Researcher: The target is the PpiC domain of the chaperone SurA from Saccharophagus degradans, and the site consists mostly of loops. The binder is a nanobody, numbered sequentially like the target.

Target: VNQTRARHILVKTSEILNDAKAEAKLKDIRQQILDGADFAELAKTHSEDIGSRMSGGDLGWATPGTFVPAFEKTMAETKEGEISQPFKSRFGWHIMKVEE

Starting nanobody: EVQLVESGGGVVQPGGSLRLSCAASGFTLSSYNMYWYRQAAGIERELIASINRDGDTDYVDSVKGRFTISRDNSENTMYLQMNSLRAEDTGLYYCAKAERKGYFASPAARLALDVWGQGTLVTVSS

Structure prediction before any mutation:
């Protein structure tokens, strides 16, 4: 079975929050997680993805092709248990953690 | 067969209210994460409200405090109560079902939802 489970945090860009600021916000969140903060709690606080933020950013199990190309690429490049660097999709900026 | 049918749309003045219904057949609505989307002309569909299997709800900031998602499991129906409507709320409103019980909708996930309704039109005009 070719499935991957991941979490993510989405920060949308706007007139007020440009690409650089969104990326910097996610770098700070990623560092907090590396320092011991819980990814799920930070997702509930900071993520703008209402589909997943109440579940700690959980996107569930997915087969290849479920996600947009930028997300699929990052997921393939991220080892199980690791937190990606911020990356951009047409929806804004993300970090992800591959859970399995 | 699995089916979702939206109703309750219409024309309303700014500040008014509407209640949309999403009737489900062919599956138990409360067993899946369920969503409301809307689509203004020339724009991609936007996720605006969610209710998960546990009954927890969430909303985008633009509708929070004005819209309420709910469900009635005995009627196998989900609702969207829309209050304090604004012109920018005009659009086609869809309900949608997660493909599997453990799946969540996300802007990042293009295939997580498998059943959509036909949409119900809401027009807010003075």
């Amino acid at each position: 079975v070719n499935q991957t489970r991941a979490r993510h945090i989405l920060v949308k860009t706007s007139e007020i929050l440009n690409d650089a600021k969104a990326e910097a916000k996610l770098k700070d969140i990623r560092q907090q997680i590396l320092d011991g903060a819980d990814f799920a709690e930070l997702a509930k606080t900071h993520s703008e993805d209402i589909g997943s933020r109440m579940s700690g950013g959980d996107l569930g199990w997915a087969t290849p092709g479920t996600f947009v190309p930028a997300f699929e690429k990052t997921m393939a490049e991220t080892k199980e248990g690791e937190i990606s660097q911020p990356f951009k999709s047409r929806f804004g900026w993300h970090i992800m953690k591959v859970e399995e | 067969e699995v089916q979702l049918v939206e109703s309750g749309g219409g024309v309303v003045q700014p500040g008014g209210s509407l209640r949309l219904s999403c009737a489900a057949s062919g599956f138990t609505l409360s067993s899946y994460n369920m969503y409301w989307y809307r689509q203004a002309a020339g724009i991609e569909r936007e996720l605006i409200a969610s209710i998960n299997r546990d009954g927890d709800t969430d909303y985008v900031d633009s509708v929070k405090g004005r819209f309420t998602i709910s469900r009635d499991n005995s009627e196998n129906t989900m609702y969207l109560q829309m209050n304090s409507l604004r012109a920018e709320d005009t659009g086609l409103y869809y309900c949608a079902k997660a493909e599997r019980k453990g799946y969540f909708a996300s802007p990042a996930a293009r295939l997580a939802l498998d059943v959509w309704g036909q949409g119900t039109l809401v027009t807010v005009s003075s």

How do they meet?

Modeller: Every structure and outcome here is computed, not measured. The binder's framework residues Leu47 and Val60 rest against target Ile50, and its CDR2 Asp58 forms a salt bridge with target Arg53. CDR3 touches target Phe67, Phe71 and Phe91 and hydrogen-bonds to the backbone of target Thr66 and Val68.

Researcher: What does Phe104→Tyr/Ala109→Val/Leu113→Gln do in the binder's CDR3?

Modeller: Predicted affinity is about unchanged, so the starting design remains the template, the one each variant builds on. Tyr104 adds target Gly51 and Gly60 to its contacts, and Val109 reaches target Leu59 and Phe71. Binder Tyr103 loses its hydrogen bond to target Trp61, possibly offsetting those gains.

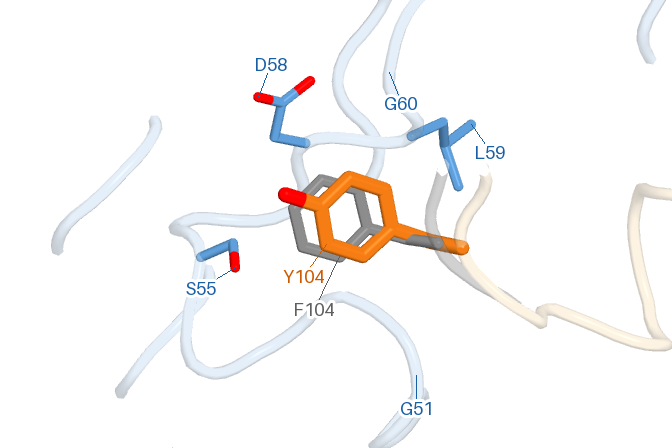
Phe104→Tyr near target Gly51, Leu59 and Gly60, with the old side chain gray, the new orange and target residues blue. In every panel, a dashed line is a polar contact in that particular model; some don't hold up in repeat predictions, and the text doesn't count them.

Researcher: And Phe104→Tyr/Ala109→Val/Asp114→Leu?

Modeller: Predicted affinity rises, and this becomes the template. The slightly larger Tyr104 and Val109 keep the old contacts and add target Gly60 and Thr66, respectively. Position 114 has no lasting contact either way, so the interface does not clearly explain why this combination fares better than the previous one.

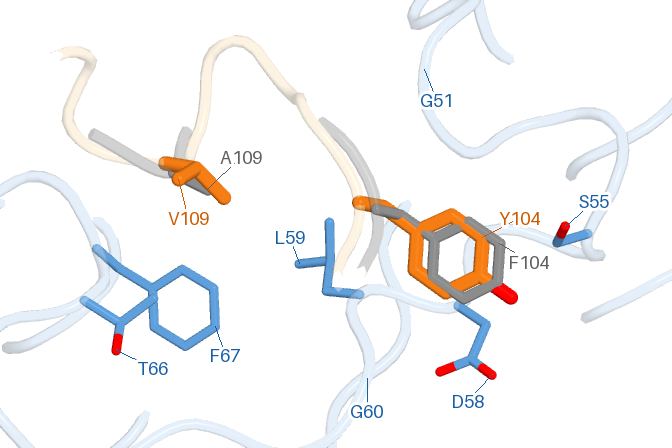
Phe104→Tyr/Ala109→Val near target Leu59, Gly60, Thr66 and Phe67.

Researcher: What about Tyr59→Leu/Ser106→His/Arg110→Met, spanning CDR2 and CDR3?

Modeller: Predicted affinity falls, and the binder cannot be placed reliably. In the template, Ser106 hydrogen-bonds to target His8 and Asp49, and Arg110 to the backbone of target Gly65 and Phe67. Methionine lacks arginine's donors and histidine may crowd the serine's space, but no single substitution is isolated.

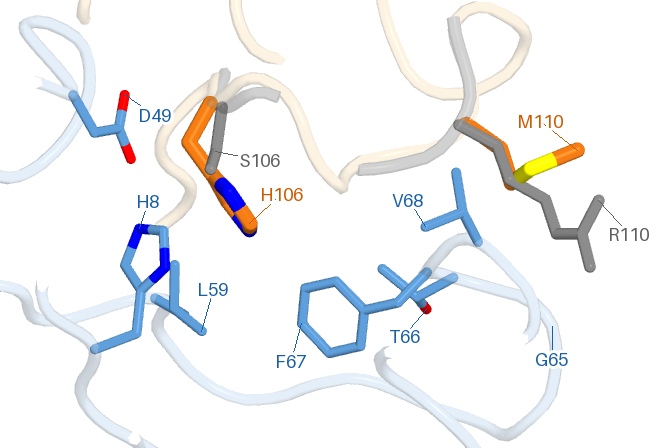
Arg110→Met/Ser106→His near target His8, Asp49, Gly65 and Phe67.

Researcher: What does Asp58→Phe do alone in CDR2?

Modeller: The predicted effect is strongly negative, with no dependable model of the complex. The aspartate lies against target Ile50 and Met54 while pairing with target Arg53. Phenylalanine might suit the two hydrophobic neighbours, but cannot form the salt bridge.

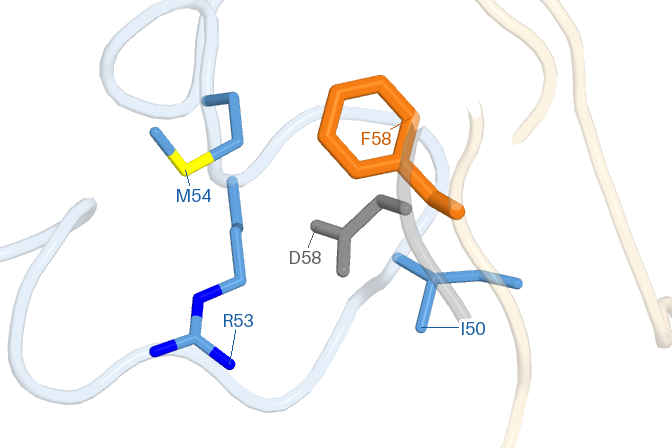
Asp58→Phe near target Ile50, Arg53 and Met54.

Researcher: And the smaller Asp58→Leu?

Modeller: Predicted affinity again decreases sharply, and the placement is uncertain. Aromatic and aliphatic replacements fare alike, suggesting that charge pairing with target Arg53 matters more than hydrophobic surface here. The template keeps Asp58.

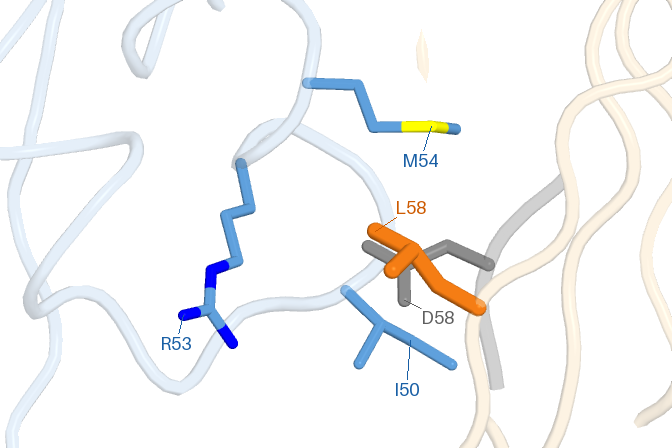
Asp58→Leu near target Ile50, Arg53 and Met54.

Researcher: Back in CDR3, how does Ala108→Met fare?

Modeller: It comes out level in the prediction and is not kept. Methionine preserves the backbone hydrogen bond with target Val68 and reaches beyond target Phe71 to Phe91 and His94. However, binder Ser106 loses target His8 and binder Pro107 loses target Leu10, which may cancel the benefit.

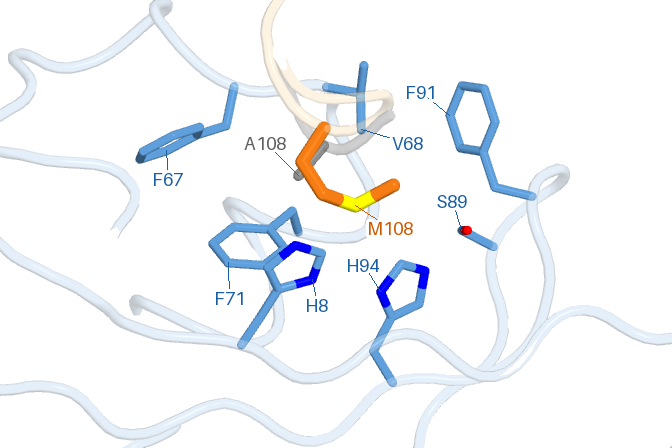
Ala108→Met near target Val68, Phe71, Phe91 and His94.

Researcher: What about Leu113→Gln by itself?

Modeller: Predicted affinity increases, and Gln113 joins the template. Both side chains touch target Thr66, so the contacts do not explain the gain. An amide may simply suit that polar neighbour better than leucine does.

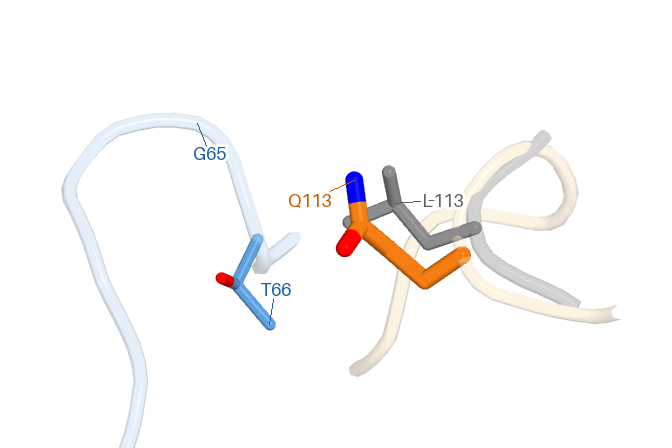
Leu113→Gln near target Gly65 and Thr66.

Researcher: And Asp56→Met/Ala105→Gln/Ala108→Tyr?

Modeller: This variant comes out behind in the prediction, and the binder shifts. Tyr108 gives up target Val68 and Phe71 for Leu10, Lys12, Asp49 and Phe91. Gln105 loses alanine's glancing contacts, while Met56 in CDR2 still meets target Met54. The bulkier CDR3 residues may displace the loop.

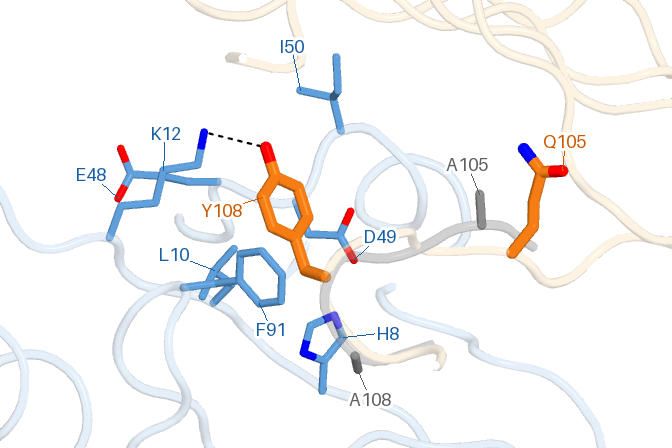
Ala108→Tyr/Ala105→Gln near target Leu10, Lys12, Asp49 and Phe91.

Researcher: What follows from Ala98→Pro/Glu99→Pro/Leu111→Asp in CDR3?

Modeller: The predicted effect is negative. Asp111 gains a backbone hydrogen bond with target Thr66, but binder Ser50 and Tyr104 lose their hydrogen bonds to target Ile50 and Ser55. Neither proline steadily touches the target, though consecutive prolines could constrain the loop unfavorably.

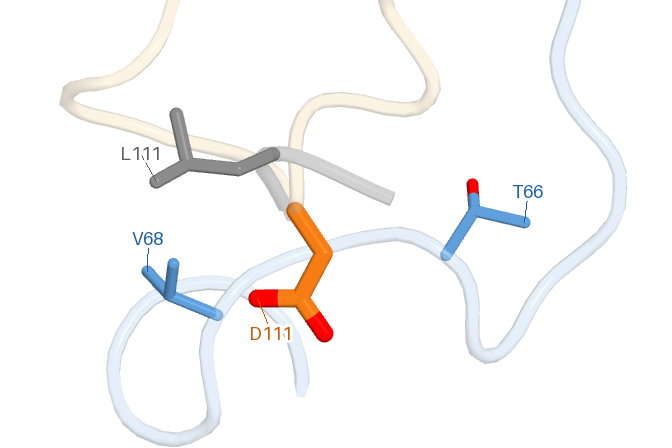
Leu111→Asp near target Thr66 and Val68.

Researcher: How about Tyr104→Leu/Pro107→Val/Ala108→Ile?

Modeller: Predicted affinity decreases. Ile108 spreads across target Phe67, Phe71 and Phe91, but Leu104 retains only target Leu59, losing the hydrogen bond to Ser55, and Val107 no longer reaches target Leu10. Extra packing at one position apparently does not compensate for the other changes.

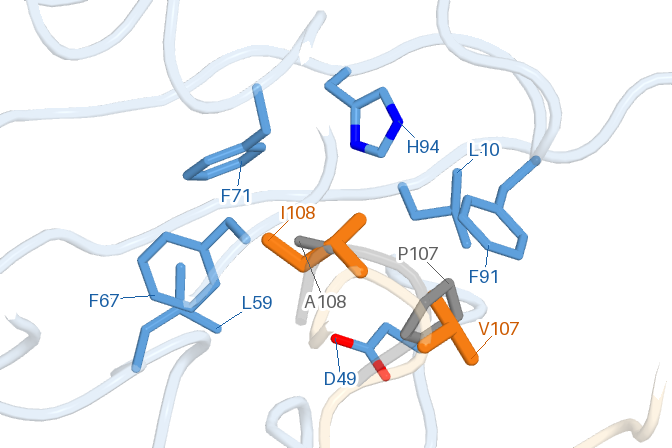
Ala108→Ile/Pro107→Val near target Leu10, Phe67, Phe71 and Phe91.

Researcher: And Ser106→Tyr/Pro107→Glu/Val109→Trp?

Modeller: Predicted affinity falls steeply, leaving no trustworthy arrangement to inspect. The template's Pro107 sits against target Leu10, Asp49 and Phe91, where glutamate could be repelled by the aspartate. Large rings could also disrupt Ser106's hydrogen bonds and overfill Val109's space beside target Phe67.

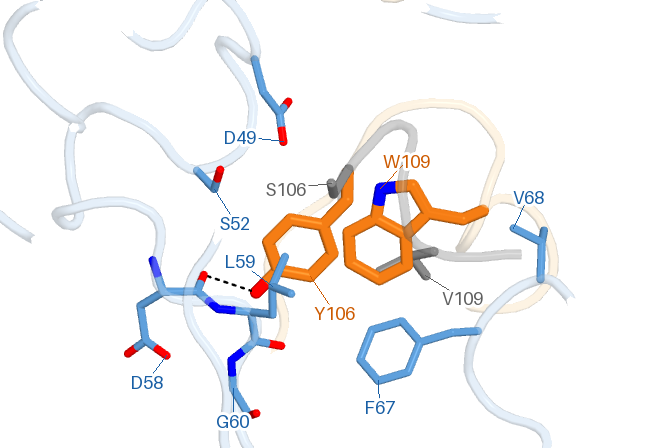
Ser106→Tyr/Val109→Trp near target Asp49, Leu59 and Phe67.

Researcher: What does Tyr59→Trp do in CDR2?

Modeller: Predicted affinity holds about steady, and the template stays. Either residue hydrogen-bonds to target Arg53 through its own backbone, which probably explains why exchanging the rings matters little.

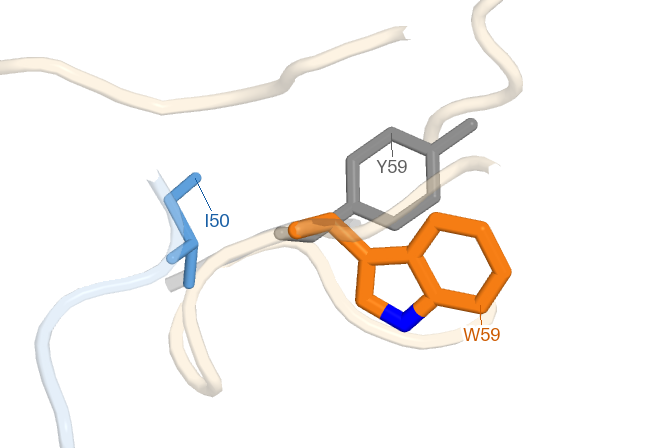
Tyr59→Trp near target Ile50.

Researcher: What about Glu99→Pro/Tyr103→Ser/Leu111→Asp?

Modeller: It comes out ahead in the prediction and becomes the template. Ser103 gives up tyrosine's contact with target Thr66 and only grazes target Leu59, while binder Tyr104 gains target Gly60. Pro99 and Asp111 make no lasting contact. A better loop shape is possible, but the contacts identify no clear cause.

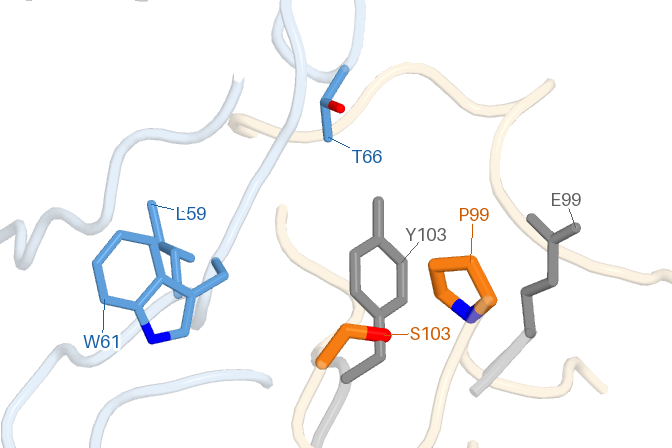
Tyr103→Ser/Glu99→Pro with target Leu59, Trp61 and Thr66.

Researcher: And Pro99→Glu/Tyr104→Asp/Gln113→Phe?

Modeller: The predicted effect is roughly neutral, so none is kept. Asp104 loses all of tyrosine's contacts, but binder Ser103 gains hydrogen bonds to the backbone of target Gly51 and Asp58, perhaps compensating. Phe113 still touches target Thr66.

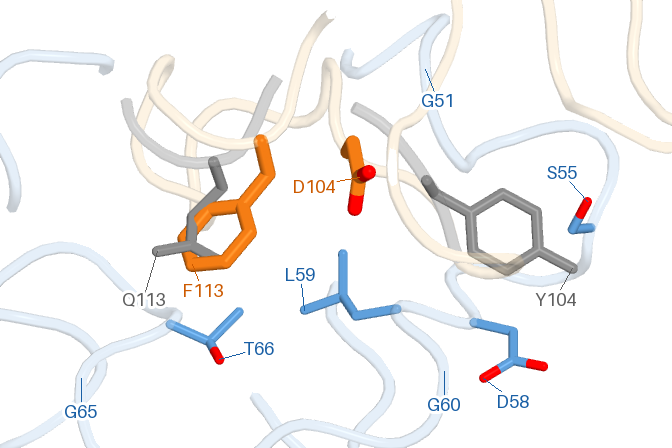
Tyr104→Asp/Gln113→Phe with target Gly51, Ser55, Asp58 and Thr66.

Researcher: How does Thr57→Ser/Pro107→Arg/Ala108→Ser fare?

Modeller: Predicted affinity falls. The substituted positions keep their partners, but binder Ser106 and Arg110 lose hydrogen bonds to target Asp49 and Phe67, respectively. Proline's rigidity may help align those neighbours, although this variant does not isolate it.

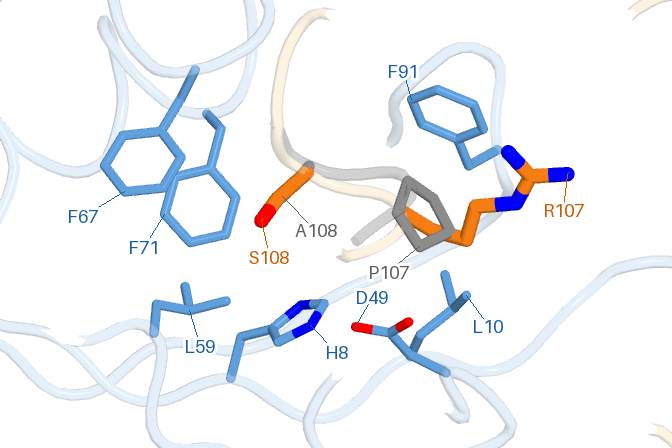
Ala108→Ser/Pro107→Arg near target Leu10, Asp49, Phe71 and Phe91.

Researcher: And Lys101→Leu/Gln113→Phe/Leu114→Asp in CDR3?

Modeller: That comes out behind in the prediction. Position 113 loses target Thr66, and binder Arg100 loses its hydrogen bond to target Trp61. Positions 101 and 114 have no stable contact before or after, so any influence from them is probably indirect.

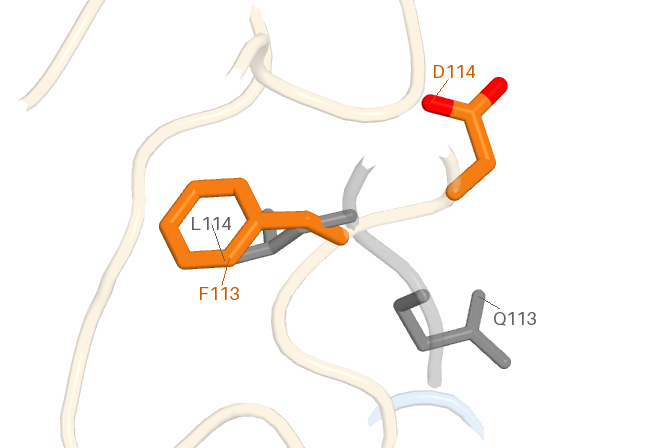
Gln113→Phe/Leu114→Asp, with the old binder laid onto the new pose and no target residue close enough to draw.

Researcher: Which design is best overall?

Modeller: The one carrying Glu99→Pro/Tyr103→Ser/Phe104→Tyr/Ala109→Val/Leu111→Asp/Leu113→Gln/Asp114→Leu. It comes out far ahead of the start in the prediction, with moderate confidence in its interface.

Its sequence: EVQLVESGGGVVQPGGSLRLSCAASGFTLSSYNMYWYRQAAGIERELIASINRDGDTDYVDSVKGRFTISRDNSENTMYLQMNSLRAEDTGLYYCAKAPRKGSYASPAVRDAQLVWGQGTLVTVSS

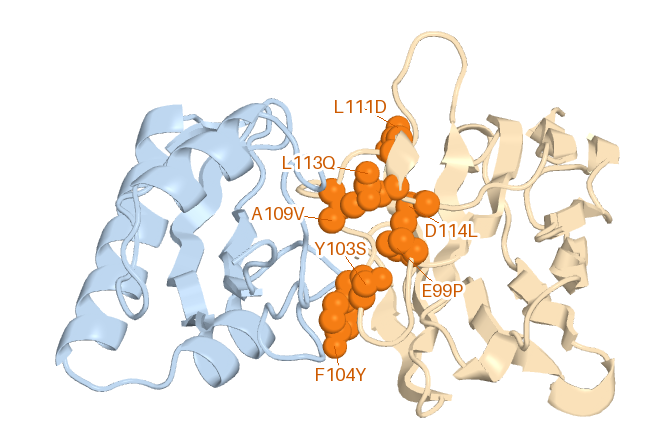
The final complex, with the target pale blue, the binder pale orange and side chains that differ from the start as orange spheres.

Researcher: What does this target want from a binder?

Modeller: The predictions favor aspartate at binder position 58, facing target Arg53, most clearly. Nearby, the hydrophobic binder residues Leu47 and Val60 cover target Ile50, though neither is varied.

In CDR3, they favor a compact stretch: polar Ser106 bonding to target His8 and Asp49, then Pro107, Ala108 and Val109 against the target's phenylalanines. Binder Arg110 supplies donors to the target backbone, and glutamine is preferred to leucine at 113. Binder Tyr104 fits beside target Ser55 and Leu59, but appears replaceable when Ser103 takes over.

They disfavor hydrophobic replacements for binder Asp58, and combinations that put large residues at 106 or remove Pro107. Methionine is tolerated at 108, but extra bulk there brings no predicted gain.